Interviewer: The target is a bacterial cupin type-2 domain-containing protein, or one domain of it: MAIVKNVHRDGKPFPMGNTDSRVVIHTQDGARHVTFNYVRFAPYAEFPQHVHDHSEDVFFVLEGSGWLKQGDKLTPIGPGDVVFVPAGEQHGTVAGPEGMVVISCQGPPDPKLYTGERDPTRRKH

The starting minibinder is: QELTAEAMEEFLKDIRAIMRAFGRKHGLSPNLTLDEVEEIIRKDPSFRREMDAAYLAAKRRRR

Folding the sequences together gives this model.
Amino acid sequence: MAIVKNVHRDGKPFPMGNTDSRVVIHTQDGARHVTFNYVRFAPYAEFPQHVHDHSEDVFFVLEGSGWLKQGDKLTPIGPGDVVFVPAGEQHGTVAGPEGMVVISCQGPPDPKLYTGERDPTRRKH
Amino acid sequence: QELTAEAMEEFLKDIRAIMRAFGRKHGLSPNLTLDEVEEIIRKDPSFRREMDAAYLAAKRRRR
Repeated sequence: MAIVKNVHRDGKPFPMGNTDSRVVIHTQDGARHVTFNYVRFAPYAEFPQHVHDHSEDVFFVLEGSGWLKQGDKLTPIGPGDVVFVPAGEQHGTVAGPEGMVVISCQGPPDPKLYTGERDPTRRKH
Repeated sequence: QELTAEAMEEFLKDIRAIMRAFGRKHGLSPNLTLDEVEEIIRKDPSFRREMDAAYLAAKRRRR
């Protein structure tokens, strides 16, 4: 059955750097193949470089601007840009001076994203 | 003027150091949340100024 959610009302926080990262559609809502996240960046905030071993990542810059990082490659991104990241490819983002708002989806779902296991600033190795 | 990958890495190192220093200054942990960053920006204008200065320095770096 279709459901309607609001990113400001229904998002559940998950730890990822010093962003405000929230999952809005997740497997507990009955989603089997995709998840949907809403991510706010303060000025110059970083969503750390990470990998989804089996999930593709599609994200859309809704507001503000920043950069996509892929190892040594740095690509400016801004409102209206859509980024596709293949499974297994390391990537991260950095917000510019005005911050940034990003919508991101993974398919298939990656539960480790929501437990903090994908946040390198929280790993104890 | 575009940032190089090297300049971006140095910039991020500076931003992390600035966030740690201002976290200490305001009695917070070195791992600031977004809400904490926004609060410090509001109450201590030098925080934003130092981050902006690091960004401008990174933009001027050529090598």

Where do they meet?

Designer: The binder's three helices cover target strands bearing R40, Y44, W67, K69 and V94, plus neighboring loops. Structures and effects all come from comparing computed predictions, not from measurement.

Interviewer: Binder F11 touches target Y44, L34 the target's D20/R40 patch, and R48 target P43 and P97. Is F11Y/L34I/R48D a gain-of-affinity change?

Designer: No, predicted affinity falls sharply, with no reliable pose. Aspartate may be too short to reach P97's backbone.

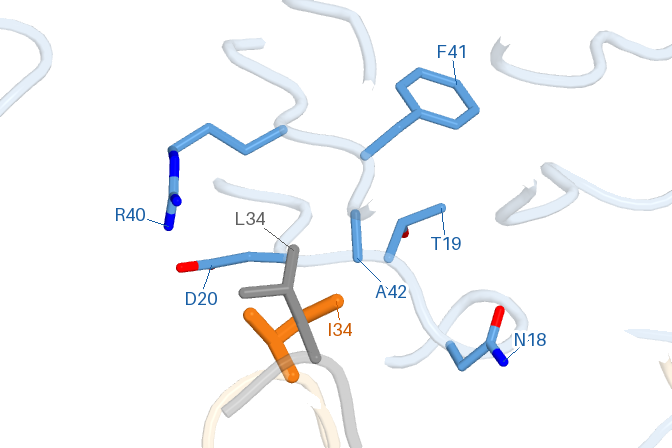
L34I overlaid on the earlier pose near target D20 and R40, with old side chains gray, new orange and target blue. Only one of the repeated predictions is pictured each time, with dashes for its possible hydrogen bonds; the discussion ignores those that don't recur across predictions.

Interviewer: Is R48Q/M51Y worth pursuing, given that M51 rests on target Y44?

Designer: No, it is predicted to bind far worse, without settling into place. Lost charge or added bulk could be responsible.

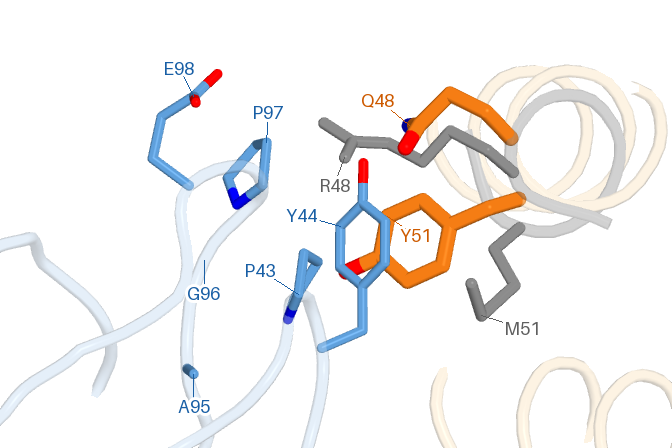
R48Q and M51Y overlaid near target P43, Y44 and P97.

Interviewer: M8 contacts target W67, L74 and V94, M19 grazes target N18, and D52 hydrogen-bonds to target Y44. How would you classify M8L/M19I/D52V?

Designer: Predicted binding is greatly decreased, and placement is uncertain. Valine cannot supply that hydrogen bond.

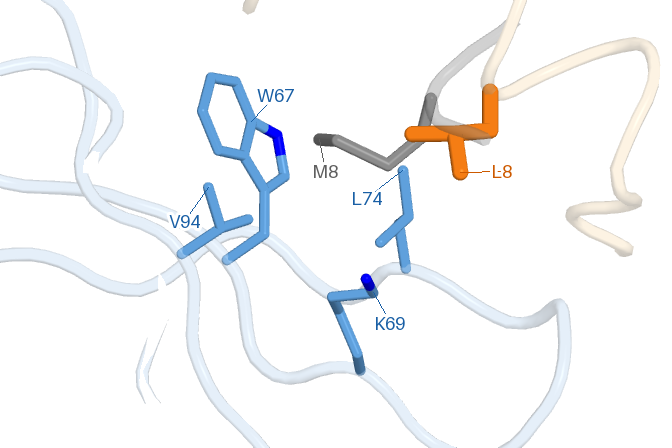
M8L beside target W67, L74 and V94.

Interviewer: With E2N/L34A/S46G, which direction would binding move? Only L34 has steady target contacts.

Designer: Upward, by prediction, making this the running best. N2 hydrogen-bonds to target W67, A34 keeps part of leucine's patch, and binder D35 pairs with target R40. Alanine may make room, though no mutation is isolated.

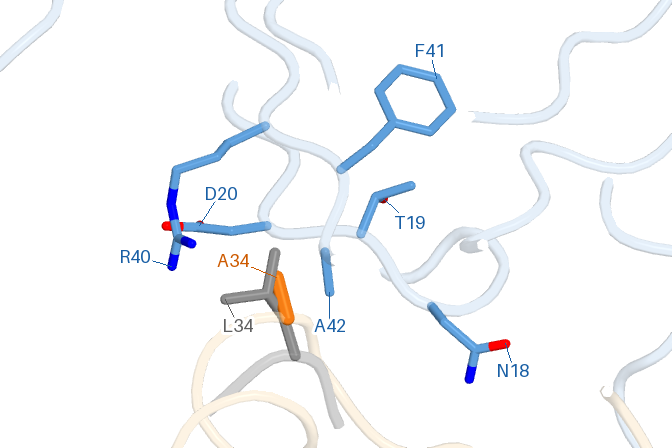
L34A beside target D20, R40 and A42.

Interviewer: Does F11R/R20M/R48E gain affinity? F11 and R48 meet target Y44 and P97; R20 has no steady partner.

Designer: No, modelled affinity drops steeply and no dependable pose emerges. Burying arginine against Y44 could be costly, as could reversing position 48's charge.

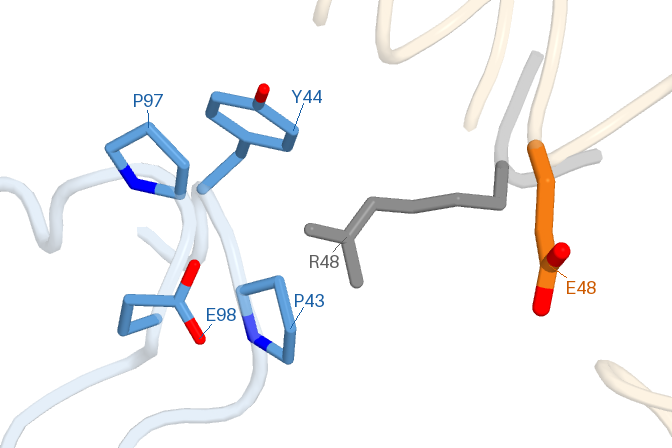
R48E overlaid near target P43, P97 and E98.

Interviewer: Is L3V/D52V worth pursuing? L3 brushes target L74, and D52 bonds to target Y44.

Designer: No, expected binding is much worse, with the pose unresolved. D52V again accompanies a collapse, suggesting its hydrogen bond matters.

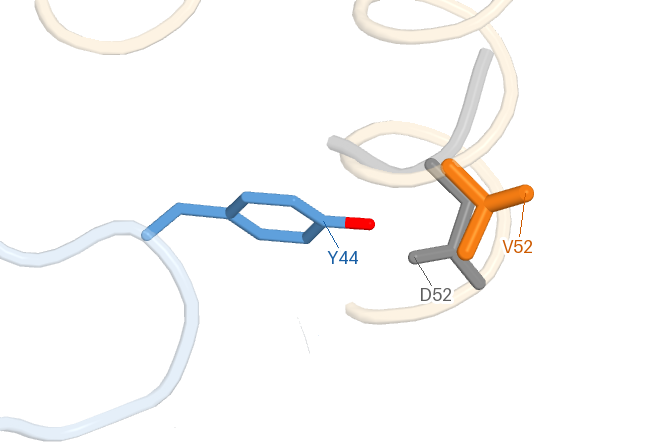
D52V overlaid beside target Y44.

Interviewer: D35 pairs with target R40 near target D20, while Y55 spans target Y44, W67 and P97. Classify D35Q/Y55N.

Designer: Strongly decreased in the prediction, with no trustworthy arrangement. It probably sacrifices both a salt bridge and ring packing.

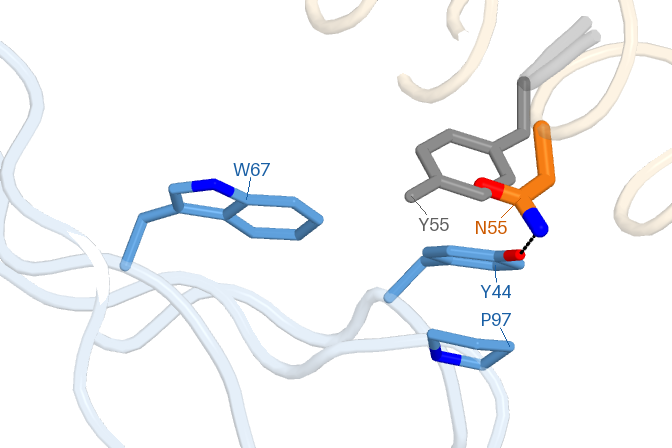
Y55N beside target Y44, W67 and P97.

Interviewer: Where would M8K/V37A move binding? M8 lies against target W67, K69, L74 and V94, and V37 against target A42.

Designer: Far downward, the prediction says, leaving the pose in doubt. Lysine would bring charge into a greasy patch beside another lysine.

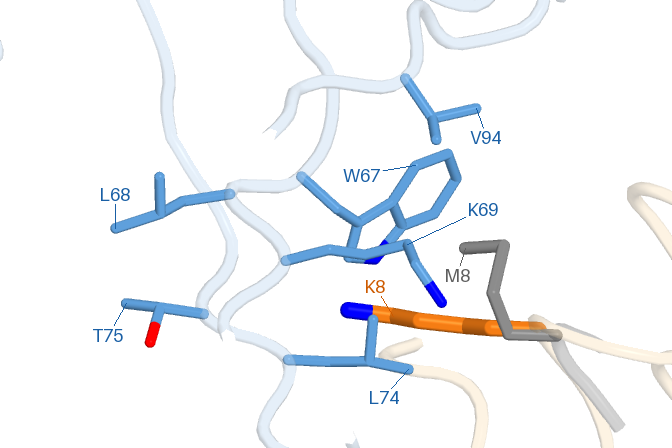
M8K overlaid near target W67, K69, L74 and V94.

Interviewer: A5 touches target D72, and E38 pairs with target R40. Does A5K/E38Q gain affinity?

Designer: No, it reduces predicted affinity. K5 forms a salt bridge with D72, but Q38 only touches target A42, and binder E9 loses target K69. One new bridge apparently doesn't repay two lost.

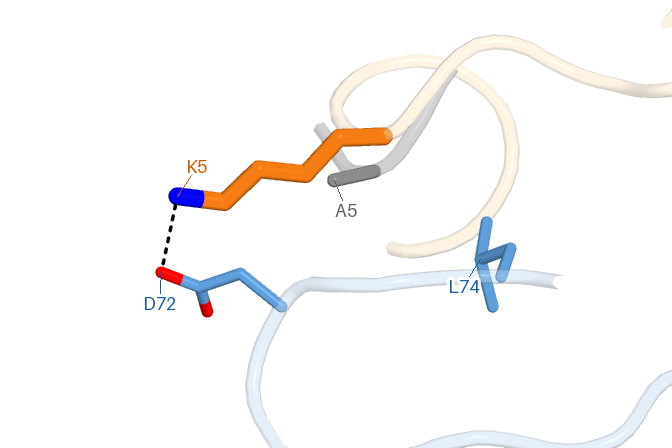
A5K beside target D72 and L74.

Interviewer: Is A5M/R62S worth pursuing? A5 again starts at target D72; R62 has no steady contact.

Designer: Yes, it is predicted to bind better and becomes the running best. M5 reaches target K69, D72 and L74, and binder L3 replaces N2 against target W67. Methionine's reach is the likely benefit, though R62S may contribute.

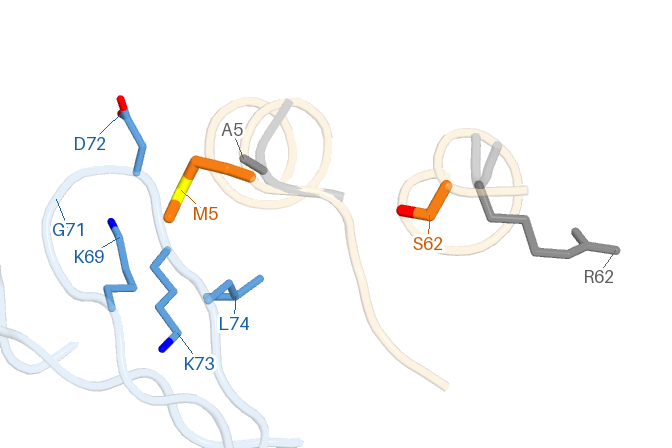
A5M and R62S, with target K69, D72 and L74.

Interviewer: Classify M8I/L12H/Y55R. M8 and Y55 share target W67, and L12 meets target E46 and V94.

Designer: Computed binding is heavily decreased, with no convincing pose. Two hydrophobic contacts turn polar, which plausibly disrupts packing.

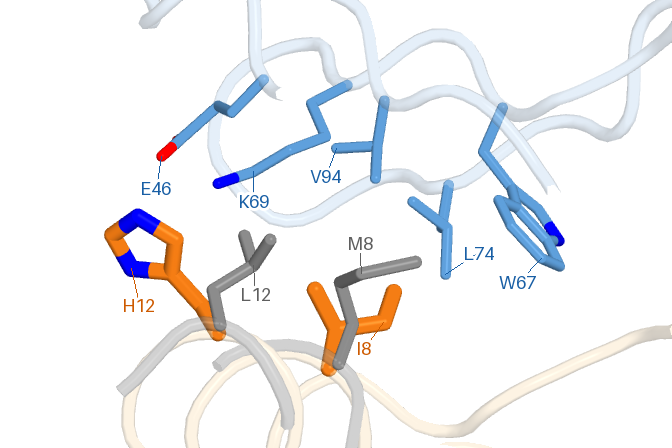
L12H and M8I overlaid near target E46, W67 and V94.

Interviewer: V37, E38 and R48 engage target A42, R40 and P97, respectively. Which way would V37S/E38K/R48N go?

Designer: Steeply downward in the model, which cannot place it reliably. K38 may repel R40, and asparagine offers little reach.

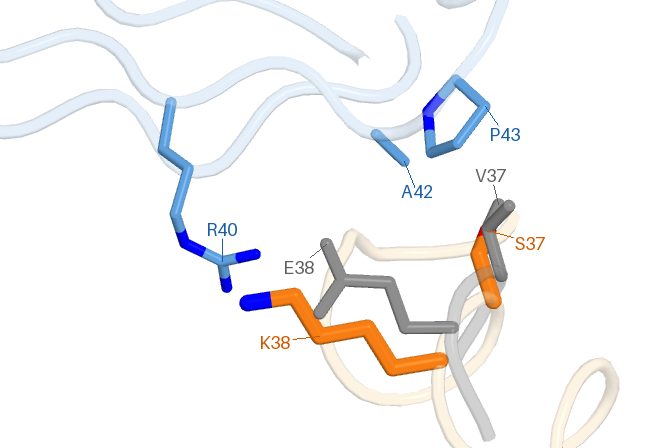
E38K and V37S overlaid near target R40, A42 and P43.

Interviewer: Does N2F/M5N/N31Q gain affinity? N2 touches target P76, M5 the target's D72 region, and N31 grazes target N18 and R122.

Designer: No, predicted affinity is about unchanged, so the running best stays. F2 finds no partner, N5 hydrogen-bonds to target K69 and D72, and Q31 to target T121's backbone. These bonds may offset lost packing.

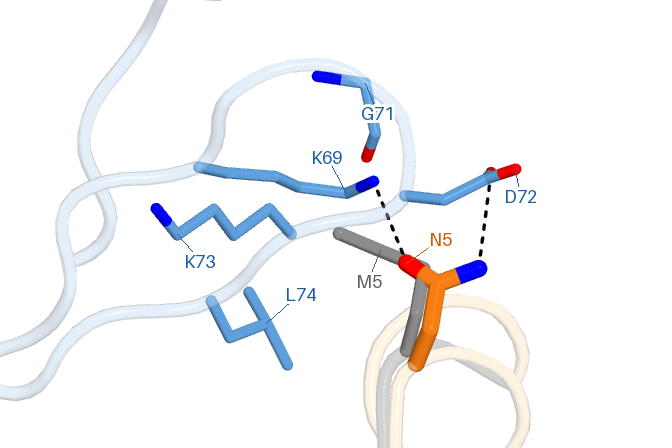
M5N beside target K69, D72 and L74.

Interviewer: Is M19Q/R48K/Y55L worth pursuing? M19 meets target N18, R48 target P97's backbone, and Y55 the target's Y44, W67 and P97.

Designer: Yes, modelled binding is better, and all three carry forward. Q19 makes only glancing contact, and L55 retains tyrosine's partners. K48 keeps the backbone bond and packs against target P43 and P97, so a long, positive side chain seems to suit this spot.

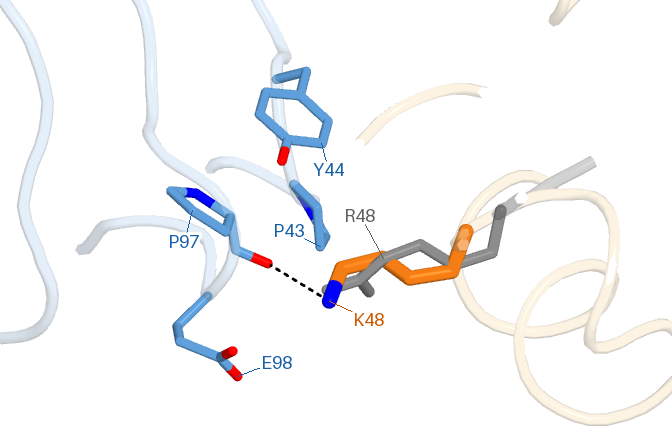
R48K beside target P43 and P97.

Interviewer: L12 touches target V94, A34 skims the target's D20/R40 patch, and E38 now rests on target A42. Classify L12F/A34V/E38P.

Designer: Greatly decreased, by prediction. F12 and V34 add contacts, but P38 scarcely reaches A42, and binder M8, E9 and K48 each lose one. Proline may distort the second helix.

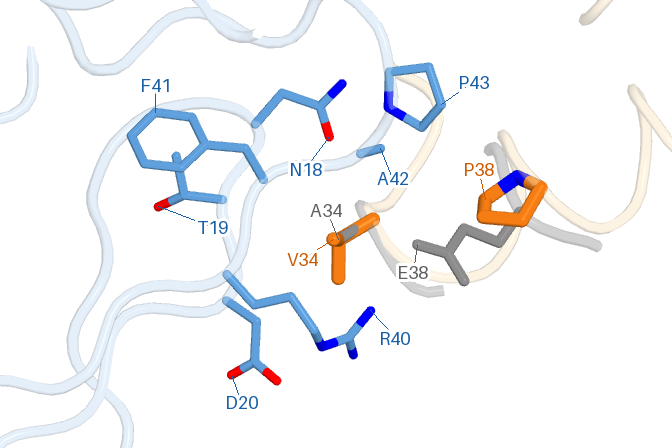
A34V and E38P beside target D20, R40 and A42.

Interviewer: Where would L32I/E38D move binding? L32 brushes target N18, and E38 still meets target A42.

Designer: Far downward, as modelled, with no secure pose. Aspartate preserves charge, so length may matter, unless isoleucine upsets the binder's loop.

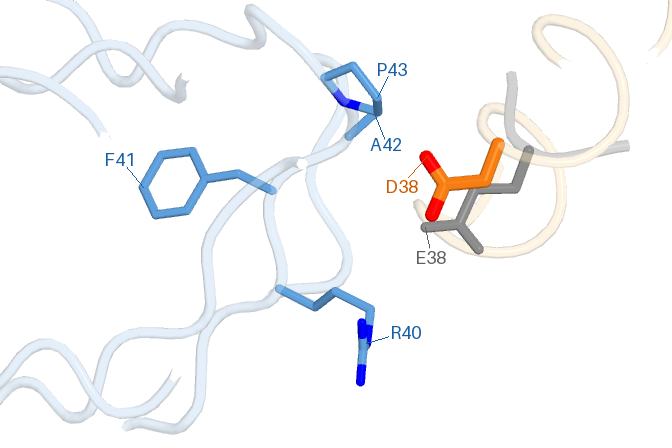
E38D beside target R40 and A42.

Interviewer: L3 leans on target W67, and V37 on target A42. Does L3H/V37A gain affinity?

Designer: No, predicted affinity plunges. Neither new residue holds a steady contact, and binder M5 and M8 lose packing, suggesting the first helix shifts.

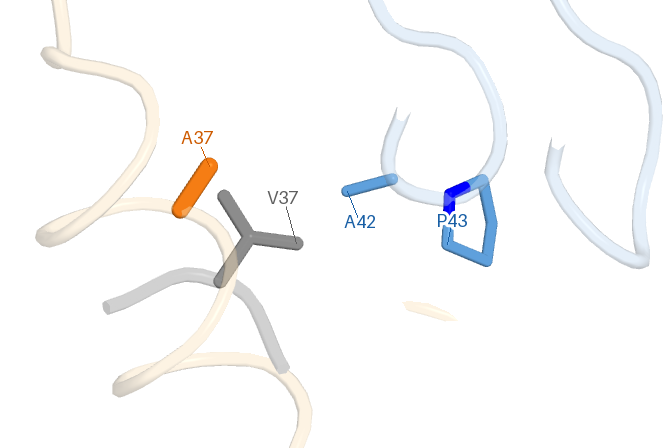
V37A beside target A42 and P43.

Interviewer: Is L3F/E38H/L55V worth pursuing? L3 and L55 both touch target W67, and E38 touches target A42.

Designer: No, it is expected to bind much worse. F3 keeps W67 and H38 meets target P43, but V55 holds only target Y44, and binder K48 loses both target prolines. Valine may be too short.

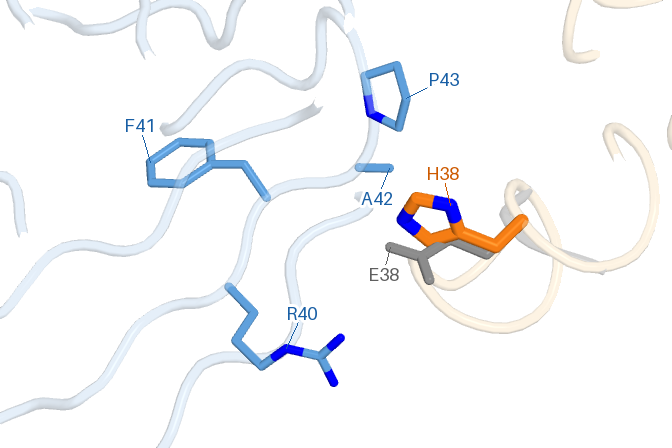
E38H beside target R40, A42 and P43.

Interviewer: Which design is best overall?

Designer: The one combining E2N, A5M, M19Q, L34A, S46G, R48K, Y55L and R62S, with a confident pose and far better predicted binding than the start: QNLTMEAMEEFLKDIRAIQRAFGRKHGLSPNLTADEVEEIIRKDPGFKREMDAALLAAKRRSR

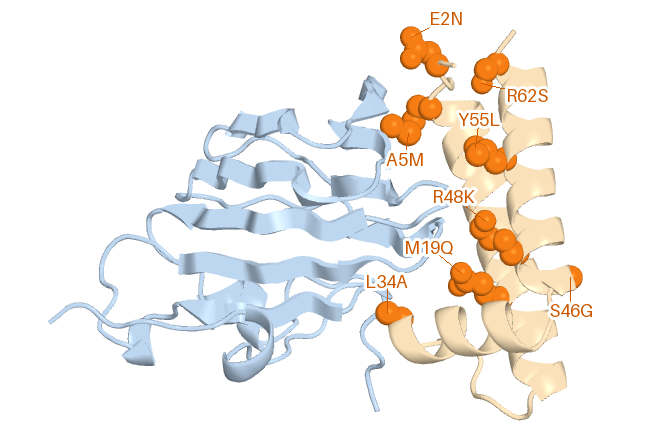
The final complex, with target pale blue, binder pale orange and mutated side chains as orange spheres.

Interviewer: What does this target want?

Designer: The predictions favor hydrophobic cover: binder F11, I15, M51 and L55 around target Y44; L3, M8 and L12 across target W67, L74 and V94; and V37 and I41 on target A42 and P43. They also favor binder D52 bonding to Y44, E9 and D35 pairing with target K69 and R40, and lysine or arginine at 48 reaching target P97. Binder position 34 seems best small, while 5 accommodates methionine or asparagine.

They disfavor replacing binder M8, E38 or D52, shrinking V37, making 55 polar or too short, and removing the positive charge at 48. Because mutations come in groups, each preference remains an inference.